Engineer: What is the target?

Analyst: A virion protein from Gammaproteobacteria, possibly just one domain of it. The binder is a nanobody.

Engineer: The target sequence is: MTLNSSQPRGLRNNNPGNLRGSDAFKWQGEMGRDNKDFVVFDTPENGLRALARILQTYRNRYGLNTIEGVLSRYAPPSENNTESYIKHAVRAMGLSRHTPLTGQDYPRLMAVIVAHENGQQPFSLAQLTEGYKRGFV

The starting binder is: QVQLVETGGGLVQAGGSLRLSCATSGFISRPSMSGWYRQAPGKERELVASIFKSGSALYADSVKGRFTISRDNAKNTISLEMNSLKPDDTAVYYCNIPYHPFSLDDNWGQGTQVTVSS

The two are predicted to dock like this:
């Protein structure tokens, strides 16, 4: 399917989490960065994997395993939109912001992040779950 | 560019108390969260406590009821009040503030040593 410029940037870049690059490493499938310094992935599967890898790192390295904890770190620190992000996830997932996330919650949290970052969420649960499995190894 | 300076560590007997402080220098936007971590020799760095913009906090199970994280917005500092210290609390303590949103990049200070003798 021919990609068109009317898609949100994250979806055009195969980077549904709107991840930024790192000087310390390259993501699997990272082809480069766009003119706003967002990563461009070769496939949406690698973009979803990278999003899941961020969440795994938050849980394992930073001890952040709740909606509030994950989204407080994920959101830009200079933006005053963290609370709306958290409220979006609480409504969409039916969980308290303080509830420890389980393995089956992570594909749903990824869906919320994709929806929040892009204004739409075009991935099936199967695609999100595969990204979760590949990122949480 | 952003520097984190941890202070307040030291040697203390079991049952004692310490108060750690973290100050930032350089440019940093208003963080949505901050945290204290610790690393004992031969172990991975682990979360001790996080504080969020909402004022709520998250604590590791091993420190609940003994440690309190707080933020002083006027001084732009983050503190960790540590009571009823145990030898198992011996570690280098680090503060952390997210440096690169949407990435795995991070910024750590030098840390402050806490040593709890029996």
């Amino acid at each position: 399917m021919t990609l068109n410029s009317s898609q949100p940037r994250g979806l055009r870049n195969n980077n549904p989490g709107n991840l930024r690059g790192s000087d310390a490493f390259k993501w699997q499938g990272e082809m480069g960065r766009d003119n706003k310094d967002f990563v461009v992935f070769d496939t949406p599967e690698n973009g979803l994997r990278a999003l899941a890898r961020i969440l795994q790192t938050y849980r394992n390295r930073y001890g952040l395993n709740t909606i509030e904890g994950v989204l407080s770190r994920y959101a830009p620190p200079s933006e005053n939109n963290t609370e709306s992000y958290i409220k979006h996830a609480v409504r969409a997932m039916g969980l308290s912001r303080h509830t420890p996330l389980t393995g089956q919650d992570y594909p749903r949290l990824m869906a919320v992040i994709v929806a929040h970052e892009n204004g739409q969420q075009p991935f099936s649960l199967a695609q999100l779950t595969e990204g979760y499995k590949r990122g949480f190894v | 560019q952003v520097q984190l300076v941890e202070t307040g560590g030291g040697l203390v007997q079991a049952g004692g108390s310490l108060r750690l402080s973290c100050a930032t220098s350089g440019f940093i936007s208003r963080p949505s969260m901050s945290g204290w971590y610790r690393q004992a020799p031969g172990k991975e760095r682990e979360l001790v406590a996080s504080i969020f913009k909402s004022g709520s906090a998250l604590y590791a199970d091993s420190v609940k009821g003994r440690f309190t994280i707080s933020r002083d917005n006027a001084k732009n500092t983050i503190s960790l009040e540590m009571n009823s210290l145990k030898p198992d609390d011996t570690a280098v303590y680090y503060c952390n503030i997210p440096y690169h949103p949407f990435s795995l990049d991070d910024n750590w200070g030098q840390g402050t040593q806490v040593t709890v003798s029996s």

Where do they meet?

Analyst: The site combines helical residues of the target, including Y62, E68, G69, S72 and R73, with loops around R20 and P76. The binder's CDR1 and CDR2 lie near target S72, CDR3 reaches across to R20 and W27, and the framework meets Y62. Numbering is sequential along each chain, not by an antibody scheme. Every structure and outcome here is a computed prediction, with no lab measurement behind it. Each trial is compared with the template, the best design so far.

Engineer: The first swap is F52L in CDR2, where the phenylalanine rests on target E68, G69 and S72. Should the variant bind worse than the template?

Analyst: Yes, it is predicted to bind far worse. It cannot be placed on the target with confidence. Glycine has no side chain, so G69 probably leaves a flat patch of helix that a ring covers better than a branched leucine.

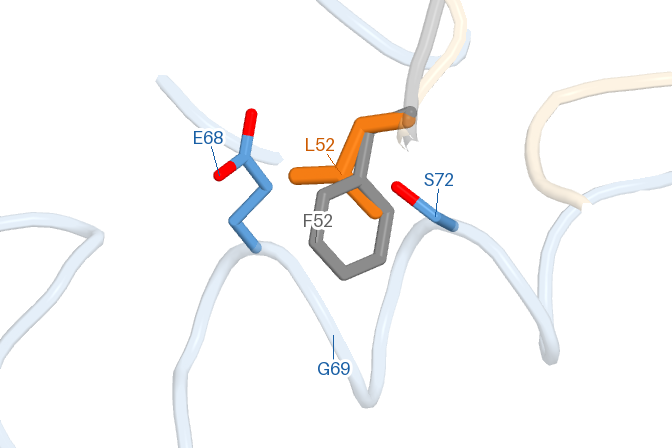
F52L laid onto the earlier pose by target E68, G69 and S72, with the old side chain gray, the new one orange and target residues blue. Only one of the repeated predictions is pictured each time, with dashes for its possible hydrogen bonds; the text follows the consensus of the predictions, so the two can differ.

Engineer: Next is S29E in CDR1. The serine only grazes target P77 and S78. Is the binder likely to be stickier?

Analyst: No, predicted binding is about unchanged. The glutamate finds no lasting partner, so its charge presumably sits in solvent. The template keeps serine.

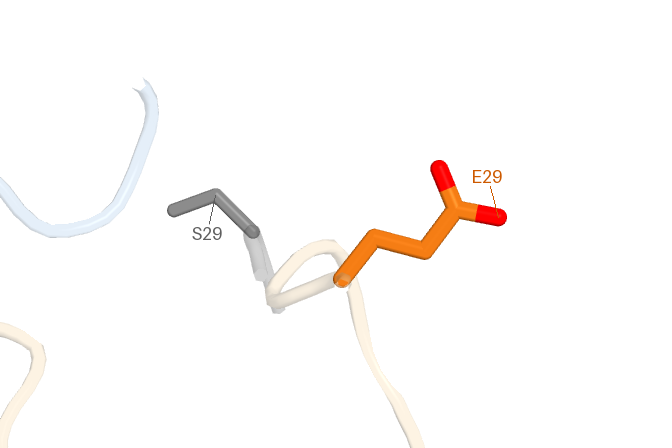
S29E, with the old binder laid onto the new pose and no target residue near enough to draw.

Engineer: Also in CDR1, M33 lies against target L64, S72 and R73. With M33V, is predicted binding tightened or loosened?

Analyst: Tightened, by the look of it, and V33 joins the template. Valine keeps S72 and R73 but gives up L64. Beside it, binder S32 trades its hydrogen bond to the target's S72 backbone for one to T82. A shorter, stiffer side chain may let the loop settle more comfortably.

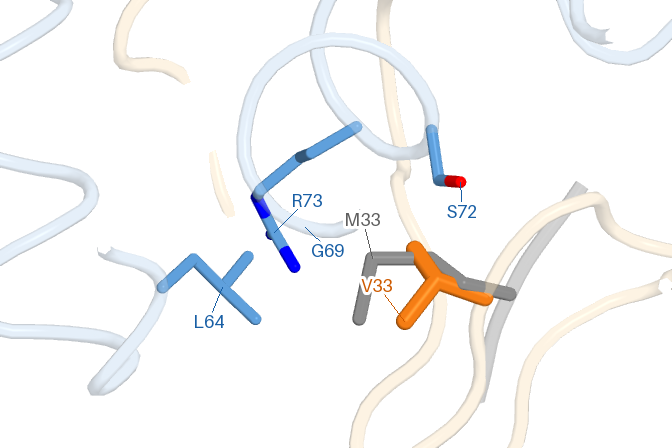
M33V beside target L64, G69, S72 and R73.

Engineer: Binder S32 now touches target S72 and T82, with that hydrogen bond to T82. Does S32G enhance binding?

Analyst: No, it is predicted to reduce binding, so serine stays. Glycine just brushes S72 and loses T82. Binder V33 picks up target L64, but binder S56 loses its hydrogen bond to E68. Removing a polar anchor and making the loop more flexible could both contribute.

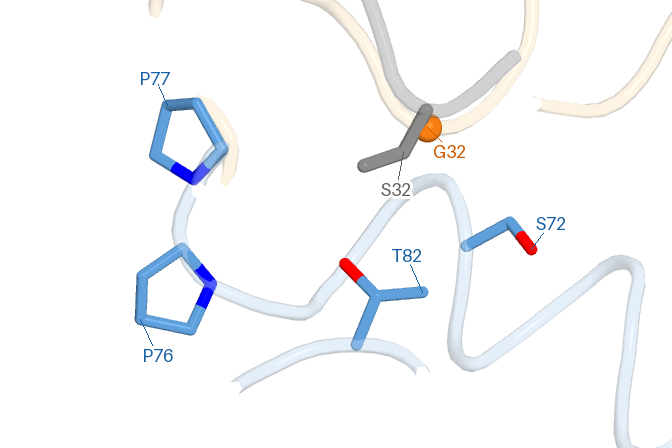
S32G near target S72, P76, P77 and T82.

Engineer: Now F52L on the template with V33, where the ring covers target L64 as well as E68, G69 and S72. Should it bind worse?

Analyst: Yes, far worse in the prediction, again with no reliable placement. Valine at 33 does not appear to make the ring dispensable.

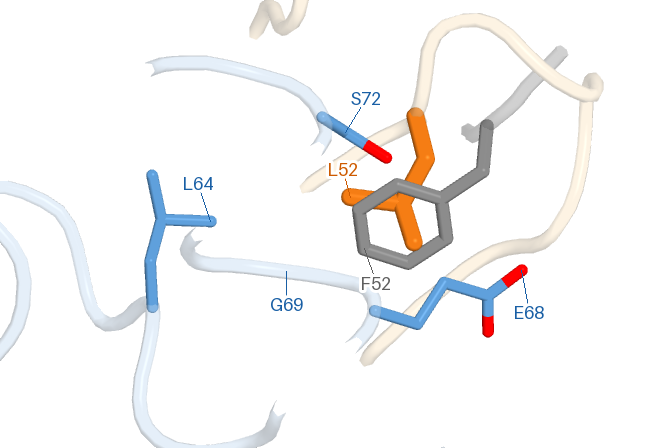
F52L beside target L64, E68, G69 and S72.

Engineer: This trial pairs S32K with V33L. The serine contacts target S72 and T82, the valine S72 and R73. Is the pair likely to be stickier?

Analyst: No, it is expected to be far less sticky, and neither swap is kept. K32 hydrogen-bonds to the target backbone at A75 and P76 and lies against P77 and T82, but loses S72 and the bond to T82. L33 keeps valine's partners, while binder F102 gains contact with target N18 and a backbone bond to Y74. These gains don't explain the result. Crowding is possible, but neither swap can be singled out.

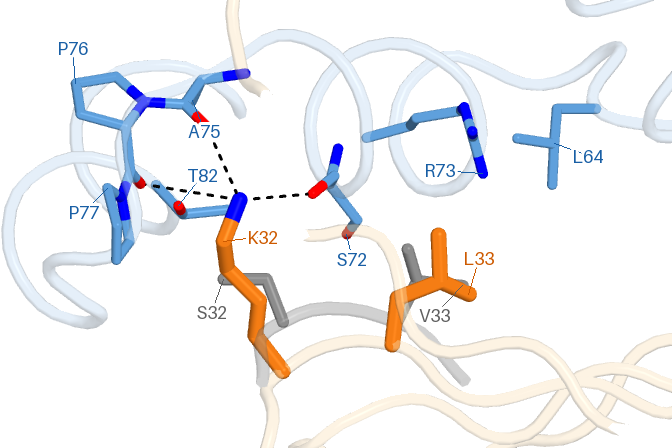
S32K and V33L among target L64, S72, R73, A75, P76, P77 and T82.

Engineer: Then come S54Y in CDR2 and N96I in CDR3. S54 hydrogen-bonds to target E68, and N96 to target R73. Is modelled binding tightened or loosened?

Analyst: Greatly loosened, it seems, so the template stands. Y54 leans on target E83 instead, and I96 has no consistent contact. Binder S32 loses T82, and CDR3 gives up F102's contact with P76 while making new ones with target I54, Y58 and R61. Both swaps remove a hydrogen bond to a charged side chain, a plausible cause, though their shares are unknown.

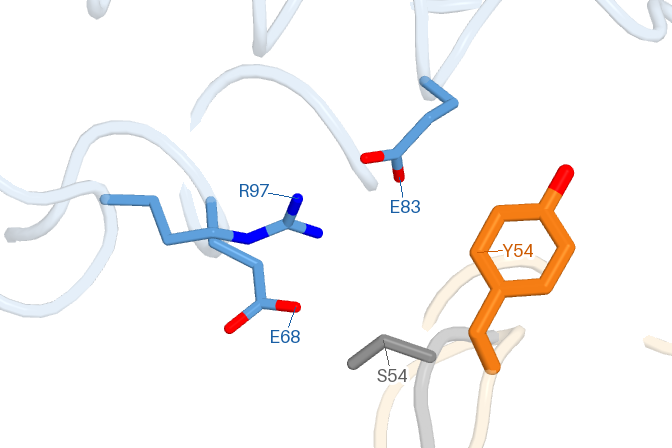
S54Y with target E68, E83 and R97.

Engineer: What about F52L with L58I? F52 covers target L64, E68, G69 and S72, while binder L58, also in CDR2, hardly reaches target G63. Does the pair enhance binding?

Analyst: No, predicted binding falls sharply, and both are dropped. No dependable pose emerges. F52L does that by itself, so this says little about I58 except that it offers no rescue.

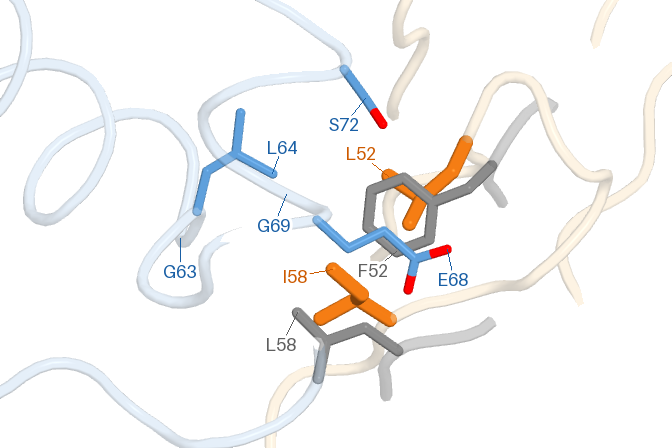
F52L and L58I near target G63, L64, E68, G69 and S72.

Engineer: In CDR3, H100 has no regular contact with the target. Should H100R bind worse than the template?

Analyst: No, it should bind better, according to the prediction, and R100 is carried forward. It hydrogen-bonds to the backbone of target G21. Nearby, binder F102 gains target N18 and a backbone bond to Y74, and binder S103's backbone bonds to Y58. Arginine's reach probably gives the loop an extra tether.

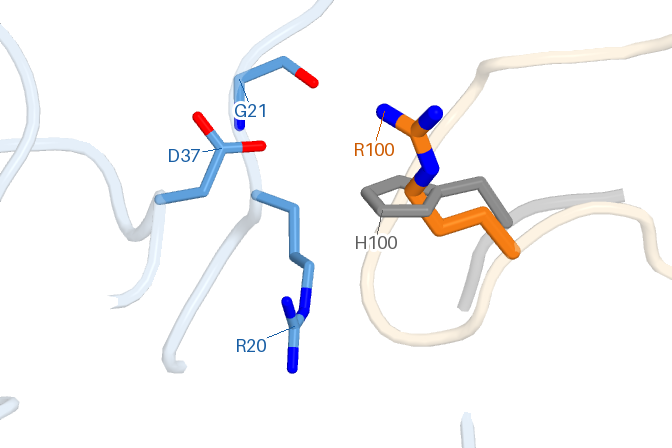
H100R with target R20, G21 and D37.

Engineer: With R100 in place, F52 still sits over target L64, E68, G69 and S72. Is F52L likely to make this template stickier?

Analyst: No, it is predicted to be far less sticky. This time there is a pose, in which leucine touches E68 and G69 but misses L64 and S72. Binder D105 gains a backbone bond to target R73, but binder S32, L47 and S56 lose contacts with T82, G63 and E68 respectively. The ring seems to help seat its neighbors, and it stays.

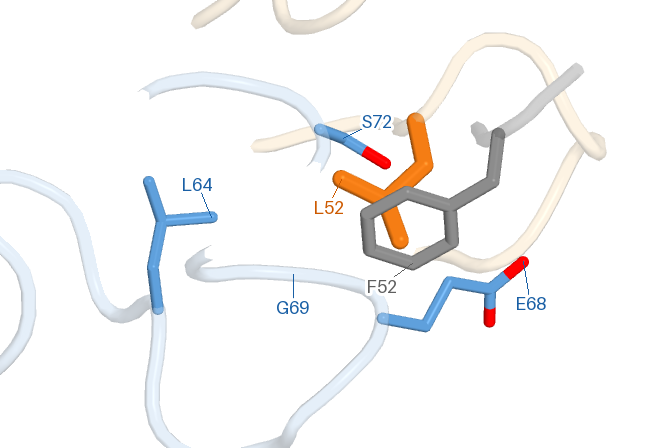
F52L against target L64, E68, G69 and S72.

Engineer: F102 in CDR3 nestles among target N18, L19, R20, Y74, P76 and E117, with backbone-to-backbone hydrogen bonds to R20 and Y74. Does F102M tighten or loosen predicted binding?

Analyst: Seemingly neither, so the template is unchanged. Methionine's packing shrinks to N18 and Y74, yet both backbone bonds survive. They may matter more here than the ring does.

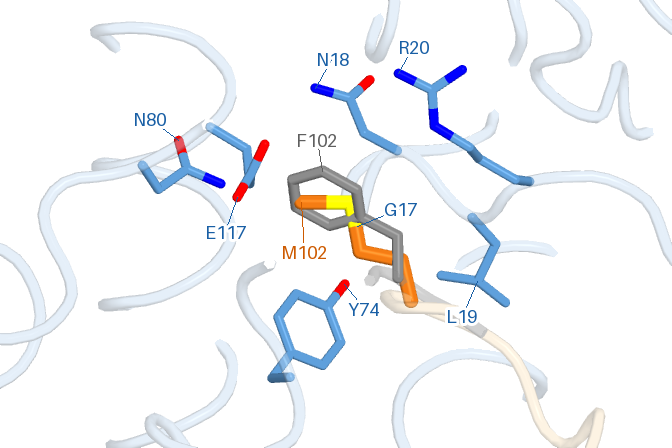
F102M with target N18, L19, R20, Y74 and E117.

Engineer: Now S32H with F102Y. S32 holds target S72 and T82, and F102 fills that same pocket by Y74 and E117. Do they enhance binding?

Analyst: No, computed binding is essentially unaltered, and neither is adopted. H32 keeps serine's contacts and adds P77. Y102 retains the backbone bonds and hydrogen-bonds to E117, but no longer packs against L19 or R20. Both may be tolerated, or their effects may cancel.

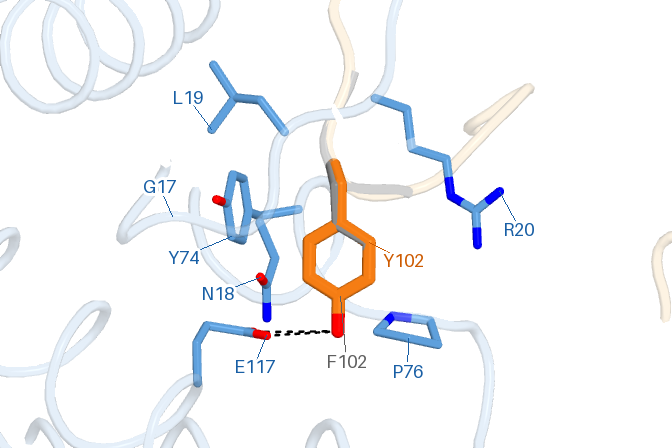
F102Y with target N18, L19, R20, Y74, P76 and E117.

Engineer: F52R puts a positive charge where the ring meets target L64, E68, G69 and S72. Should it bind worse?

Analyst: Yes, the prediction is far worse, with no trustworthy pose. Although E68 is acidic, an opposite charge apparently cannot replace nonpolar cover over the helix.

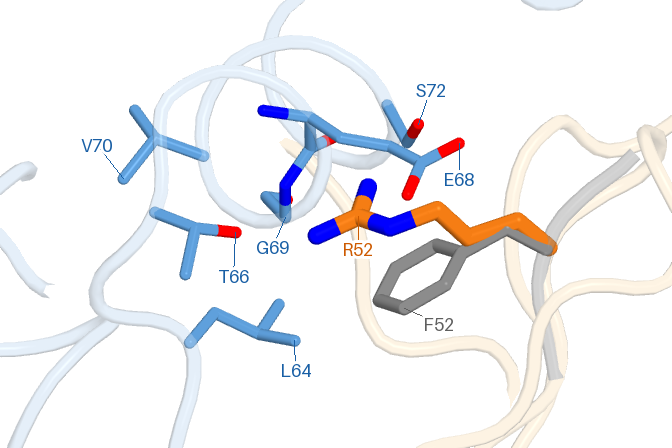
F52R laid onto the earlier pose, near target L64, E68, G69 and S72.

Engineer: And F52M, replacing the same ring over target L64, E68, G69 and S72? Is that likely to be stickier?

Analyst: No, predicted binding is weaker, though less severely than with leucine or arginine, so F52 remains. Methionine reaches only E68 and G69, and binder S32 stops packing against T82. Leucine touches the same residues, but methionine's flexibility may disturb its neighbors less.

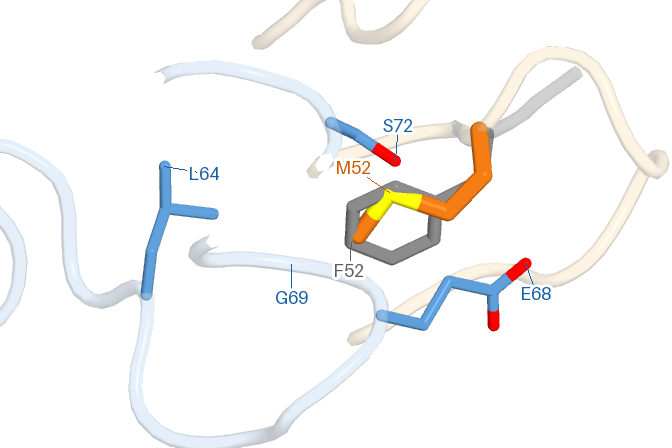
F52M beside target L64, E68, G69 and S72.

Engineer: Take S32N with F102R. S32 contacts target S72 and T82, and F102 sits among N18, L19, R20, Y74, P76 and E117. Is predicted binding tightened or loosened?

Analyst: Tightened, by the look of it, and both enter the template. N32 keeps the bond to T82, touches P77 and adds hydrogen bonds to the target backbone at S72, A75 and P76. R102 preserves the backbone bonds to R20 and Y74 and forms a salt bridge with E117, despite lying near the positive R20. Either swap, or both, could account for the gain.

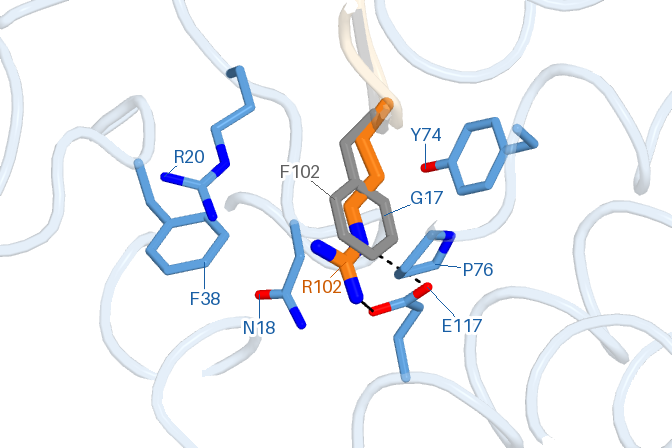
F102R with target N18, R20, Y74, P76 and E117.

Engineer: Which design comes out best overall?

Analyst: The one carrying S32N, M33V, H100R and F102R. It has a confidently modelled interface and is predicted to bind far better than the start. Its sequence is: QVQLVETGGGLVQAGGSLRLSCATSGFISRPNVSGWYRQAPGKERELVASIFKSGSALYADSVKGRFTISRDNAKNTISLEMNSLKPDDTAVYYCNIPYRPRSLDDNWGQGTQVTVSS

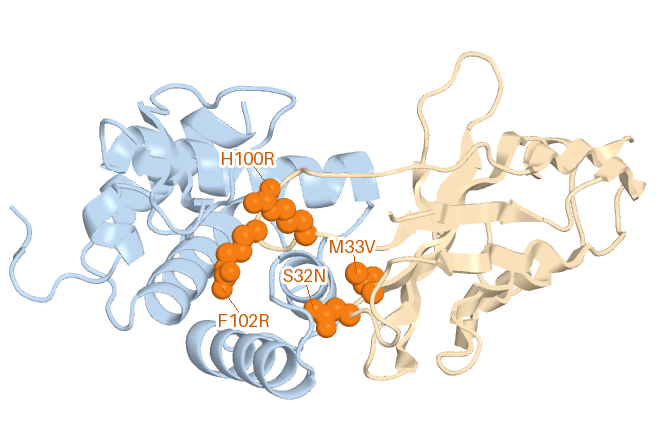
The final complex, with the target pale blue, the binder pale orange and side chains that differ from the start as orange spheres.

Engineer: So what does this target want from a binder?

Analyst: The predictions favor phenylalanine at binder 52, spread over the helix at target G69, with compact valine at 33 and a polar side chain at 32 that bonds to T82. In CDR3 they favor arginine at 100, which in the final model reaches target G21 and pairs with D37. Position 102 appears more forgiving while its backbone bonds persist, and the best design has arginine there, facing E117. Position 29 seems to matter little.

The best design also retains contacts never tested singly: binder S54 and S56 with target E68, N96 and D106 with R73, Y37 and W108 with Y62, and L104 against F25 and W27. The predictions argue against leucine, arginine or methionine at 52, glycine at 32, and the pairs S32K with V33L and S54Y with N96I.